The surface covered by this binder, on a DUF6950 domain-containing protein from Enterobacteriaceae, is built mainly from strands and their neighbouring loops, with a little helix at the edges. It offers a mixture of aromatic, aliphatic and polar groups to an antibody Fv. Structures and binding effects alike come from computational prediction, and none has been measured.

The target sequence: MLNQDYIKQALITDFINETVGHQFEYGKYDCNLQMVKLVDILTGSDHYQKLHNKYSCPKTGFALSKKEIGFTDTMSFINHYFDQEELPSFDNGNILVFSQKQRNKKTYHVALVYSGYALAVNGRGVYQMVPASMVEYESSWRIKPCQ

The starting antibody: VH: QVQLPESGPRLVKPSETLSLTCSVSGESINNRYSWWTWIRQHPGKGLEWIGNIEYTGTTNYSPSLKTRLTISIDTSKNQFYLRLNSATAADTAVYYCARLELKINRDGSSYLVMDVWGQGTTVTVSS VL: DIVMTQSPLSLPVTPGEPASISCRSSQSFPKYTAVNEIDWYLQKPGQSPQLLIYLVSFRASGVPDRFSGSGSGTYFTLKISRVEAEDVGVYYCMQISPHTDTFGQGTKVEIK

Here is the predicted structure of the unmutated complex.
């Protein structure tokens, strides 16, 4: 009998493999959707299907998230499901968080960690797996223990 | 082994169209991980990126050449092409085709590199 | 438009001595990019360019460990810890961008 950790690992790797090589695109291939999918796999939630292919820009994506899954922004979702690490471990299912400030607004981005690599957008605007340690992150986060 | 031989006329008259073919051997050009690329090098100068094409036909062009430039692809012939209209002496160069590829390793890691280059073909634009 | 500026453009070296080449990009990496996409190529005399370094610091297969890359933001460096005769040629950095790939001007390394 396959245990639950084996099934979760297969689901995460299948999702990563399907994502690699695709162009970044809001509502289809974006880092918030990847984090939502990861959380669904790890916790048994069903957030991804309520969001995927249903928005095309950040504003409509956050409005849809508030309506359908109850989260208004990226950091509120992170704080609900993840604990911040003092030192990055790069364990499977961790996320690396970074931000970009434009005028007075800060936007957050995430990179999913798996097998010592991070799922990140490259210079071509395409998803690839790079060594997690080379991502210029601001914080590292671990999934909260099952309750 | 993947190889990218360039072919076409080595001498082009001014105002005519410079046309080159890159024949891809050792793999299918119909590859979503690849950007099929043209690069040139003027005598005694450095490398200049010209443009690329994906198997879908999507192109990107150097801004300095865009108005004269057409890159096209024929997946049934496993070839991609360069056309540069209204040639001048300033277009005299060695022309390379190259493959920019997102490489995916067995461990799931990936990296984006221009790992395969043709041998280059010299095109002279002269009256 | 992105401009990649290499320095120096000509680098005569004595065999066994170190060499250092810098590359500066006119633009920061795009929004949503978590990593720098800088590669280094060597064009030996009479040859097509060949890959040396990818993702700033990773050596391509078969590249000796005397070659190393580093940098972040808009400033990147290629170092050769001890130059050998086979290292002569022109070194190019390249930045990959969403709609263009941009080479530096090249650095010619030659034996004194």
């Amino acid at each position: 009998m396959l245990n639950q950790d084996y099934i979760k690992q297969a689901l995460i790797t299948d999702f990563i493999n399907e994502t690699v090589g695709h162009q970044f695109e809001y509502g289809k291939y974006d880092c918030n959707l990847q984090m939502v999918k990861l959380v669904d796999i790890l916790t048994g939630s069903d957030h991804y299907q309520k969001l995927h292919n249903k928005y095309s820009c950040p504003k409509t994506g956050f409005a849809l998230s508030k309506k359908e899954i109850g989260f208004t922004d990226t950091m509120s979702f992170i704080n609900h499901y993840f604990d911040q690490e003092e030192l990055p471990s790069f364990d499977n299912g961790n996320i690396l968080v970074f931000s970009q400030k434009q005028r007075n607004k800060k936007t957050y981005h995430v990179a999913l960690v798996y097998s010592g690599y991070a799922l990140a957008v490259n210079g071509r605007g395409v998803y690839q797996m790079v060594p997690a340690s080379m991502v210029e992150y601001e914080s590292s986060w671990r999934i909260k223990p099952c309750q | 082994q993947v190889q990218l031989p360039e072919s076409g006329p080595r001498l082009v008259k001014p105002s005519e169209t410079l046309s080159l073919t890159c024949s891809v051997s050792g793999e299918s050009i119909n590859n979503r991980y690849s950007w099929w690329t043209w690069i040139r090098q003027h005598p005694g100068k450095g490398l200049e990126w010209i443009g690329n094409i994906e198997y879908t036909g999507t192109t990107n062009y150097s801004p300095s050449l865009k108005t004269r430039l057409t890159i096209s692809i024929d997946t049934s012939k496993n070839q991609f092409y360069l056309r540069l209209n209204s040639a001048t002496a300033a277009d005299t160069a060695v022309y390379y085709c190259a493959r920019l590829e997102l490489k995916i390793n067995r461990d799931g890691s990936s990296y984006l590199v221009m790992d395969v280059w043709g041998q280059g073909t010299t095109v002279t634009v002269s009256s | 438009d992105i401009v990649m500026t290499q320095s120096p453009l000509s680098l005569p070296v004595t065999p066994g001595e170190p060499a250092s080449i810098s590359c500066r990009s006119s633009q920061s990496f795009p929004k949503y990019t978590a990593v720098n996409e800088i590669d280094w190529y060597l064009q030996k005399p009479g040859q097509s360019p060949q890959l040396l370094i990818y993702l700033v610091s990773f050596r391509a297969s078969g590249v000796p460990d005397r070659f190393s890359g580093s940098g972040s933001g808009t400033y990147f460096t290629l170092k050769i810890s001890r130059v050998e005769a086979e290292d002569v040629g022109v070194y190019y950095c390249m930045q990959i961008s969403p709609h263009t790939d941009t080479f530096g001007q090249g650095t010619k390394v030659e034996i004194k």

Numbering runs sequentially along each chain rather than by an antibody scheme. Residues marked heavy or light belong to the antibody, and all others to the target. Each round alters the current lead, initially the starting antibody, and is judged against it.

In the first round, heavy Y33L + light D101N is predicted to impair binding severely. In the lead, heavy Tyr33 rests against Gly21 and light Asp101 forms a salt bridge with Arg124. The variant cannot be placed reliably on the target. Losing the charge pair is a plausible cause, but the aromatic ring disappears at the same time. The lead stands.

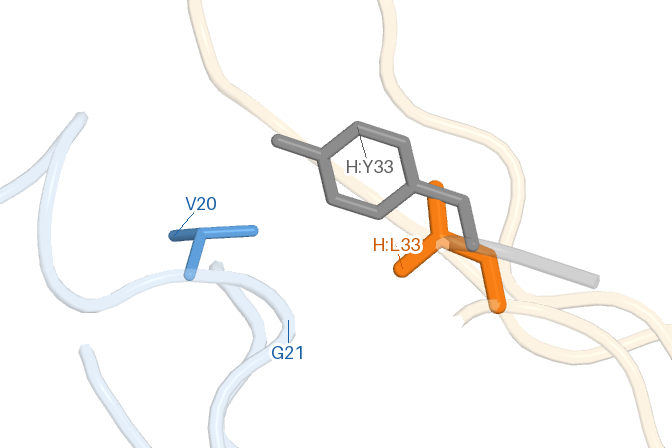
Heavy Y33L beside Val20 and Gly21, with the old side chain in gray, the new one in orange and target residues in blue. Here and below, any dashes link polar atoms that lie close in one sampled model; the text follows the consensus of the predictions, so the two can differ.

Light E37D is predicted to improve binding. The glutamate in CDR-L1 lies against Asn122 and Gly123, whereas the aspartate hydrogen-bonds to the Gly123 backbone, and light Val35 loses touch with Met134. The charge is unchanged, so a shorter side chain may simply fit better beside this loop. The variant becomes the current lead.

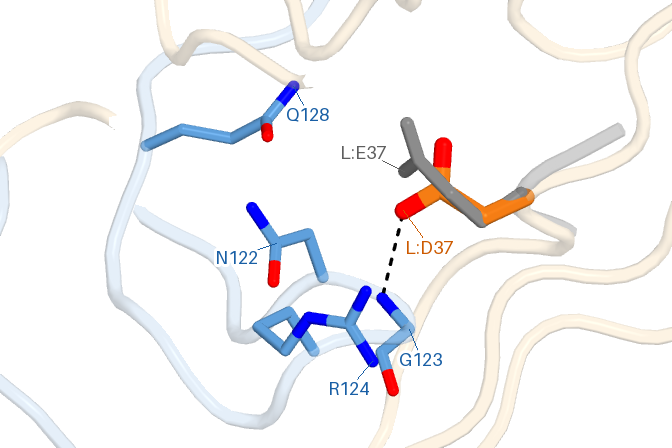
Light E37D with Asn122, Gly123, Arg124 and Gln128.

Light F29P leaves predicted binding about the same. The phenylalanine leans on Gly123, while proline makes no consistent contact, suggesting that this ring contributes little. The lead keeps phenylalanine.

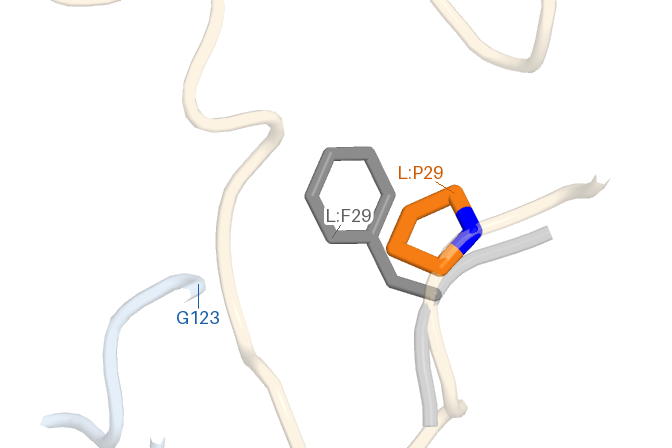
Light F29P near Gly123.

Heavy S110D is also expected to be neutral and is set aside. Like serine, aspartate hydrogen-bonds to the Met129 backbone and preserves the main-chain bonds to Gln128 and Met129. It adds packing against both, but hydrogen bonds from heavy Asp107 to Tyr117 and light Lys31 to Gln102 are lost. Gains and losses may cancel.

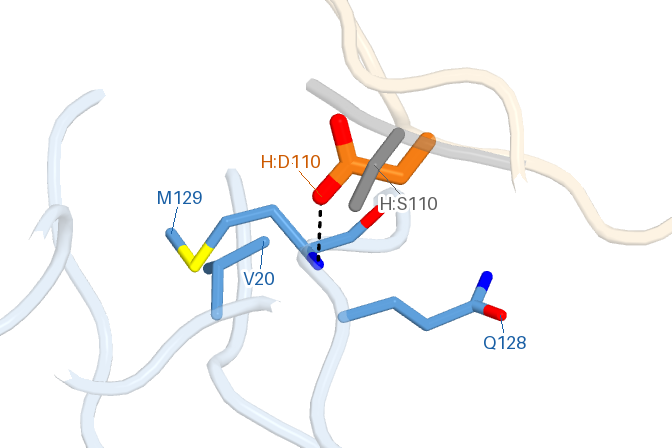
Heavy S110D with Val20, Gln128 and Met129.

With light T100L, predicted binding hardly moves. Either side chain only grazes Arg124, so the added hydrophobic bulk has little to cover. A new backbone hydrogen bond from light Lys31 to His109 brings no evident benefit, and threonine stays.

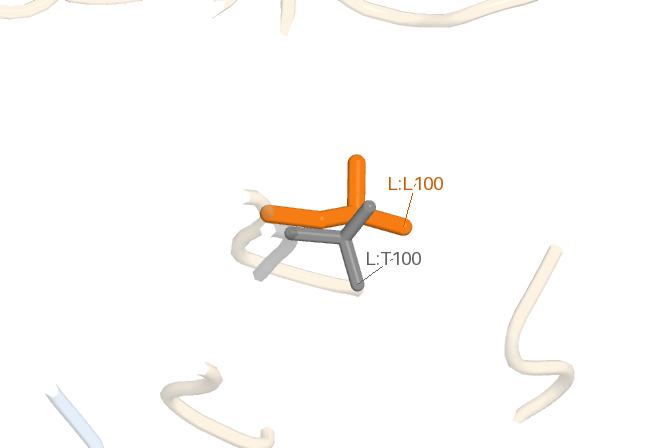
Light T100L, with no target residue close enough to be drawn.

Heavy Y33N makes no appreciable difference to the prediction and is not kept. Asparagine scarcely reaches Gly21, where tyrosine sat snugly, so the ring appears dispensable. This turns suspicion for the first round toward light D101N, although leucine is not asparagine and neither of those substitutions is tested alone.

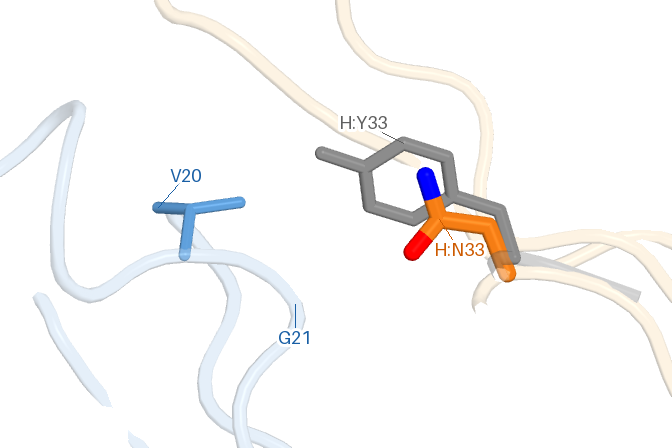
Heavy Y33N beside Val20 and Gly21.

Light D37A is predicted to neither help nor hurt. Alanine gives up both the hydrogen bond and the packing with Gly123. The earlier gain therefore probably owes more to removing the longer glutamate than to the bond that aspartate makes. The lead retains aspartate.

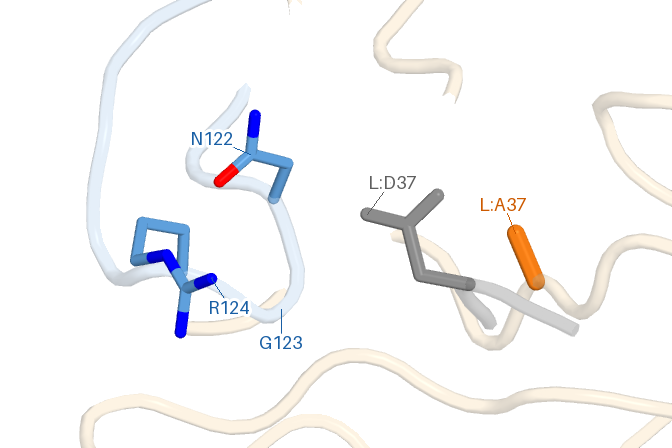
Light D37A with Asn122, Gly123 and Arg124.

Heavy L102E + light P98Y is expected to hurt binding badly and is dropped. Heavy Leu102 had rested against Gln128, and light Pro98 had skimmed Gly123 and Arg124, but the variant finds no dependable binding position. Burying a charge could be costly, as could replacing a rigid proline with a bulky ring, and the effects cannot be separated.

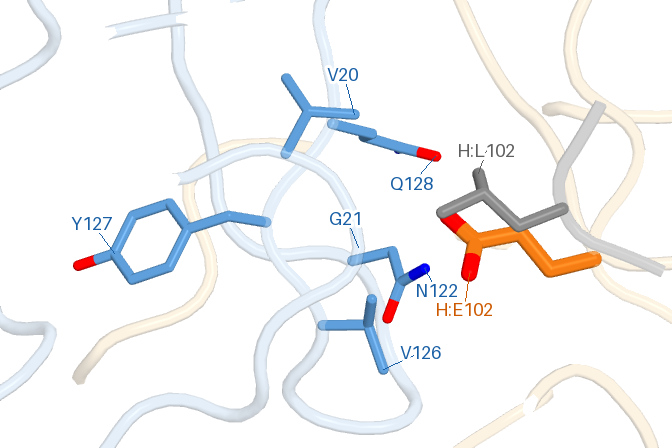
Heavy L102E among Val20, Asn122, Val126 and Gln128.

Heavy K103P + light P98L is predicted to impair binding. Neither residue at heavy 103 holds a steady contact, while light Leu98 gains a main-chain hydrogen bond with Gly123. Heavy Tyr111 newly meets Val130 and Pro131, yet heavy Ser110 loses its backbone bond to Gln128. Moving prolines into or out of loops may disturb their shape, though either substitution could be responsible. Neither is retained.

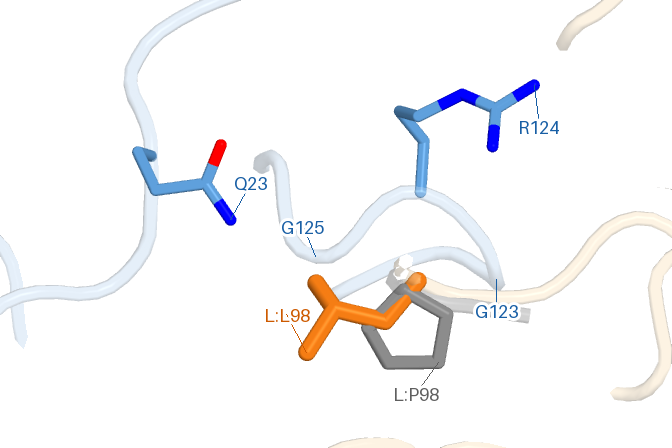
Light P98L with Gln23, Gly123, Arg124 and Gly125.

Heavy D107K is expected to hurt as well, leaving the lead in place. Aspartate, in CDR-H3, both hydrogen-bonds to Tyr117 and nestles against it, whereas lysine only brushes it. A short hydrogen-bond acceptor seems better matched to this tyrosine than a long, flexible amine.

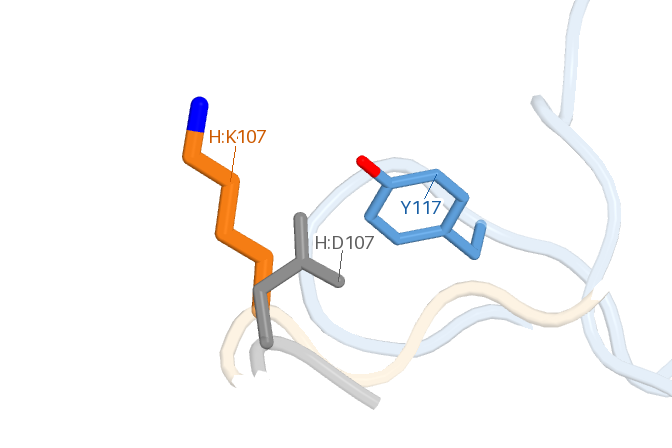
Heavy D107K beside Tyr117.

Light V35F + light S97G is predicted to improve binding. The valine in CDR-L1 touched Val130 and Val135, while phenylalanine spreads across Ala120, Val121, Asn122, Gln128, Val130 and Met134. Glycine keeps the bond that serine made to Arg124, which needs only the backbone. Light Tyr32 also engages Tyr26, although light Lys31 lets go of Gln100 and Gln102, and light Asp37 loses its hydrogen bond. Fuller coverage of a largely nonpolar patch is the likeliest explanation, but the ring's share is not isolated. Both substitutions enter the current lead.

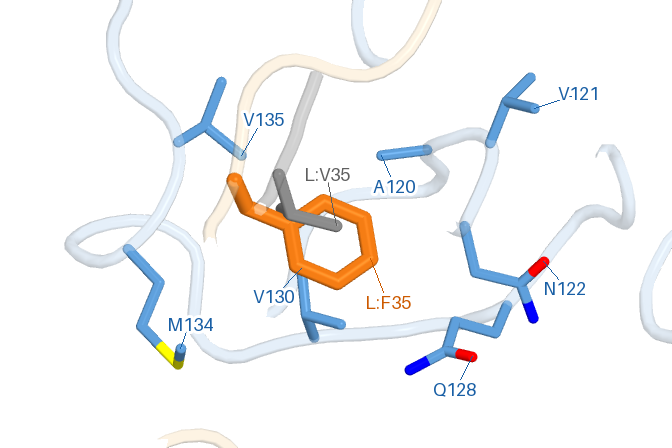
Light V35F with Ala120, Val121, Asn122, Gln128, Val130, Met134 and Val135.

For heavy R32Q + heavy L112Y, binding is predicted to be sharply impaired. Heavy Arg32 hydrogen-bonds to His22 and lies against it, and glutamine keeps neither contact. Tyrosine presses against Asn122 and Val126, where leucine made only glancing contact in the area, while heavy Trp35 parts from Val126. A lost anchor, crowding or both could account for the result. The pair is discarded.

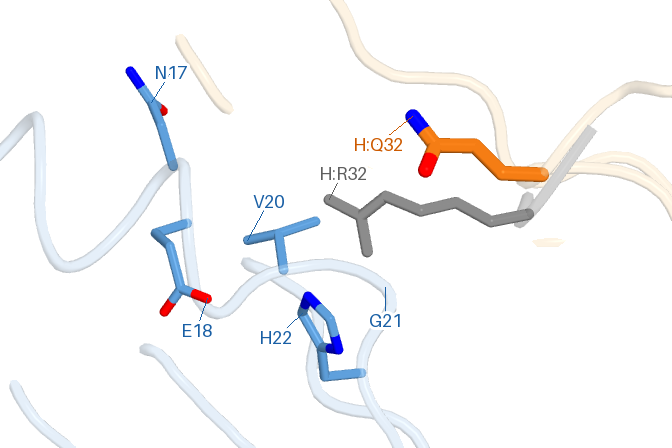
Heavy R32Q with Asn17, Glu18, Val20, Gly21 and His22.

Light F58Y has essentially no predicted effect. Both rings sit against Pro131 from CDR-L2, and the added hydroxyl finds no hydrogen-bond partner on the target. Phenylalanine remains.

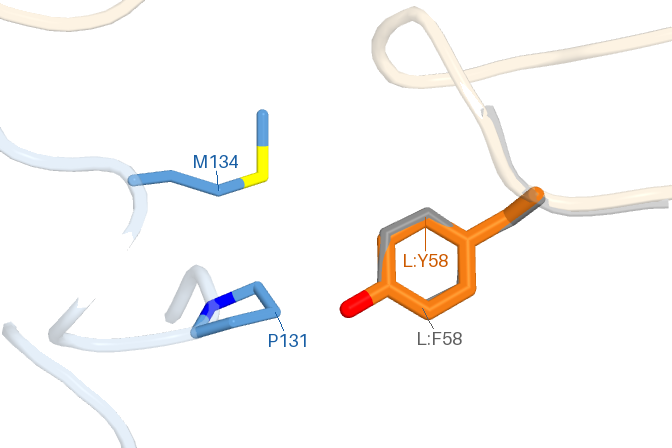
Light F58Y beside Pro131 and Met134.

Heavy L100E is expected to leave binding unchanged. Leucine is only marginally in touch with Arg124, whereas glutamate forms a salt bridge with it. The arginine already pairs with light Asp101, so another acid may only repay the cost of shedding its surrounding water. The substitution is not adopted.

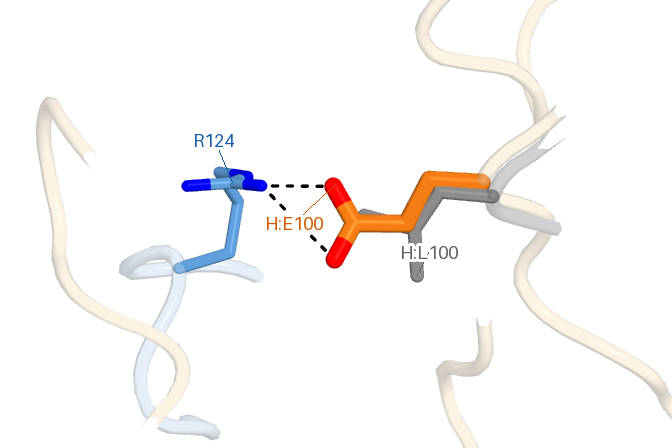
Heavy L100E near Arg124.

Heavy D107E is predicted to impair binding. Glutamate still touches Tyr117 but loses the hydrogen bond, despite carrying the same charge. Taken with the lysine result, this suggests that reach and geometry matter here and that negative charge alone is insufficient. Aspartate stays.

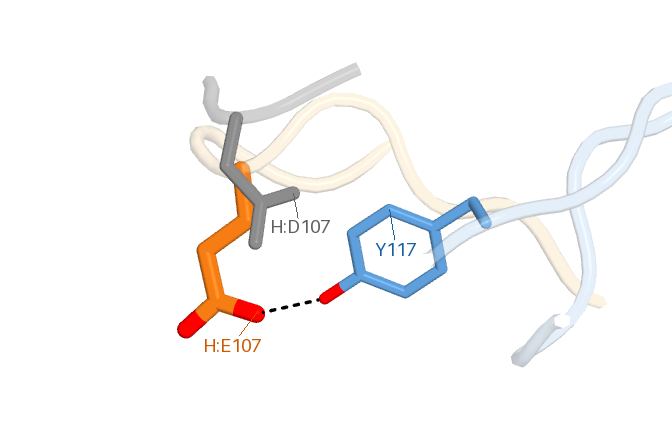
Heavy D107E beside Tyr117.

Heavy S110F + heavy L112Q is expected to hurt greatly and is not carried forward. In the lead, serine ties CDR-H3 to Gln128 and Met129, and leucine lies loosely by Asn122, Arg124 and Gln128. No trustworthy complex emerges for the variant. Phenylalanine cannot make the side-chain hydrogen bond that serine and aspartate share and may crowd the strand, but the glutamine could also contribute.

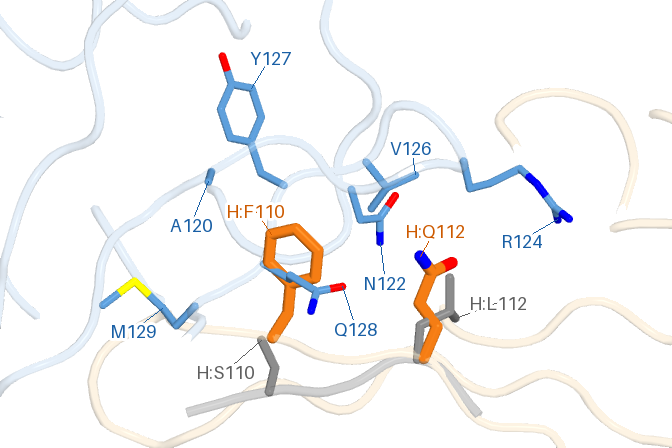
Heavy S110F + heavy L112Q laid onto the earlier design's pose, with Asn122, Arg124, Val126, Gln128 and Met129.

Heavy L112V leaves the prediction about level and is not kept. Valine, like leucine, only skirts Asn122 and Gln128, while heavy Leu102 shifts its contact from Gln128 to Val20. A smaller aliphatic residue is evidently tolerated, which does not settle the roles of tyrosine or glutamine in the earlier pairs.

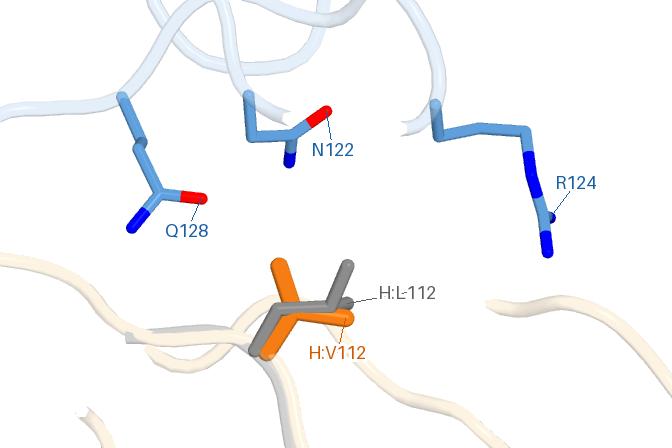
Heavy L112V with Asn122, Arg124 and Gln128.

The best design overall carries light V35F + light E37D + light S97G, with the heavy chain unaltered. It is predicted to bind far better than the starting antibody, and its interface is modelled with confidence.

Its sequence: VH: QVQLPESGPRLVKPSETLSLTCSVSGESINNRYSWWTWIRQHPGKGLEWIGNIEYTGTTNYSPSLKTRLTISIDTSKNQFYLRLNSATAADTAVYYCARLELKINRDGSSYLVMDVWGQGTTVTVSS VL: DIVMTQSPLSLPVTPGEPASISCRSSQSFPKYTAFNDIDWYLQKPGQSPQLLIYLVSFRASGVPDRFSGSGSGTYFTLKISRVEAEDVGVYYCMQIGPHTDTFGQGTKVEIK

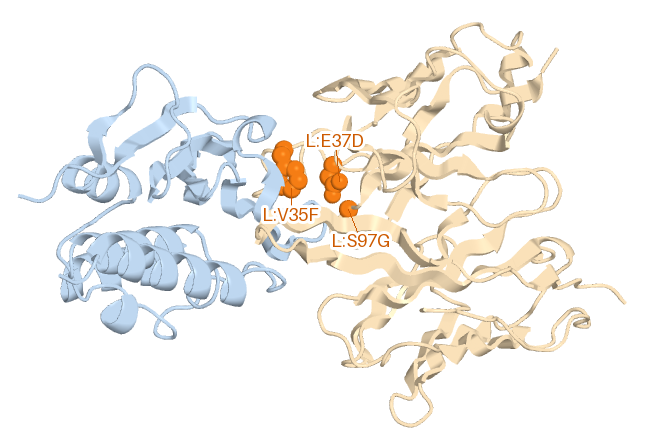
The whole final complex, with the target in pale blue, the antibody in pale orange and side chains that differ from the start as orange spheres.

Against this target, the predictions favor an aromatic ring at light 35 covering the patch around Ala120, Val130 and Met134, a benefit seen together with glycine at light 97. Next to Gly123, they favor a short residue at light 37, either aspartate or alanine. Heavy 107 is best left as aspartate facing Tyr117, and heavy 110 accepts a small polar side chain that can bond to the Met129 backbone.

On the less direct evidence of paired substitutions, the predictions also favor keeping heavy Arg32 against His22, light Asp101 against Arg124, heavy Leu102 against Gln128, proline at light 98 and an aliphatic residue at heavy 112. They argue against glutamate at light 37, longer charged side chains at heavy 107, and the tested pairs that add a ring at heavy 110, heavy 112 or light 98. Extra polar bonds alone, including another salt bridge to Arg124, promise little.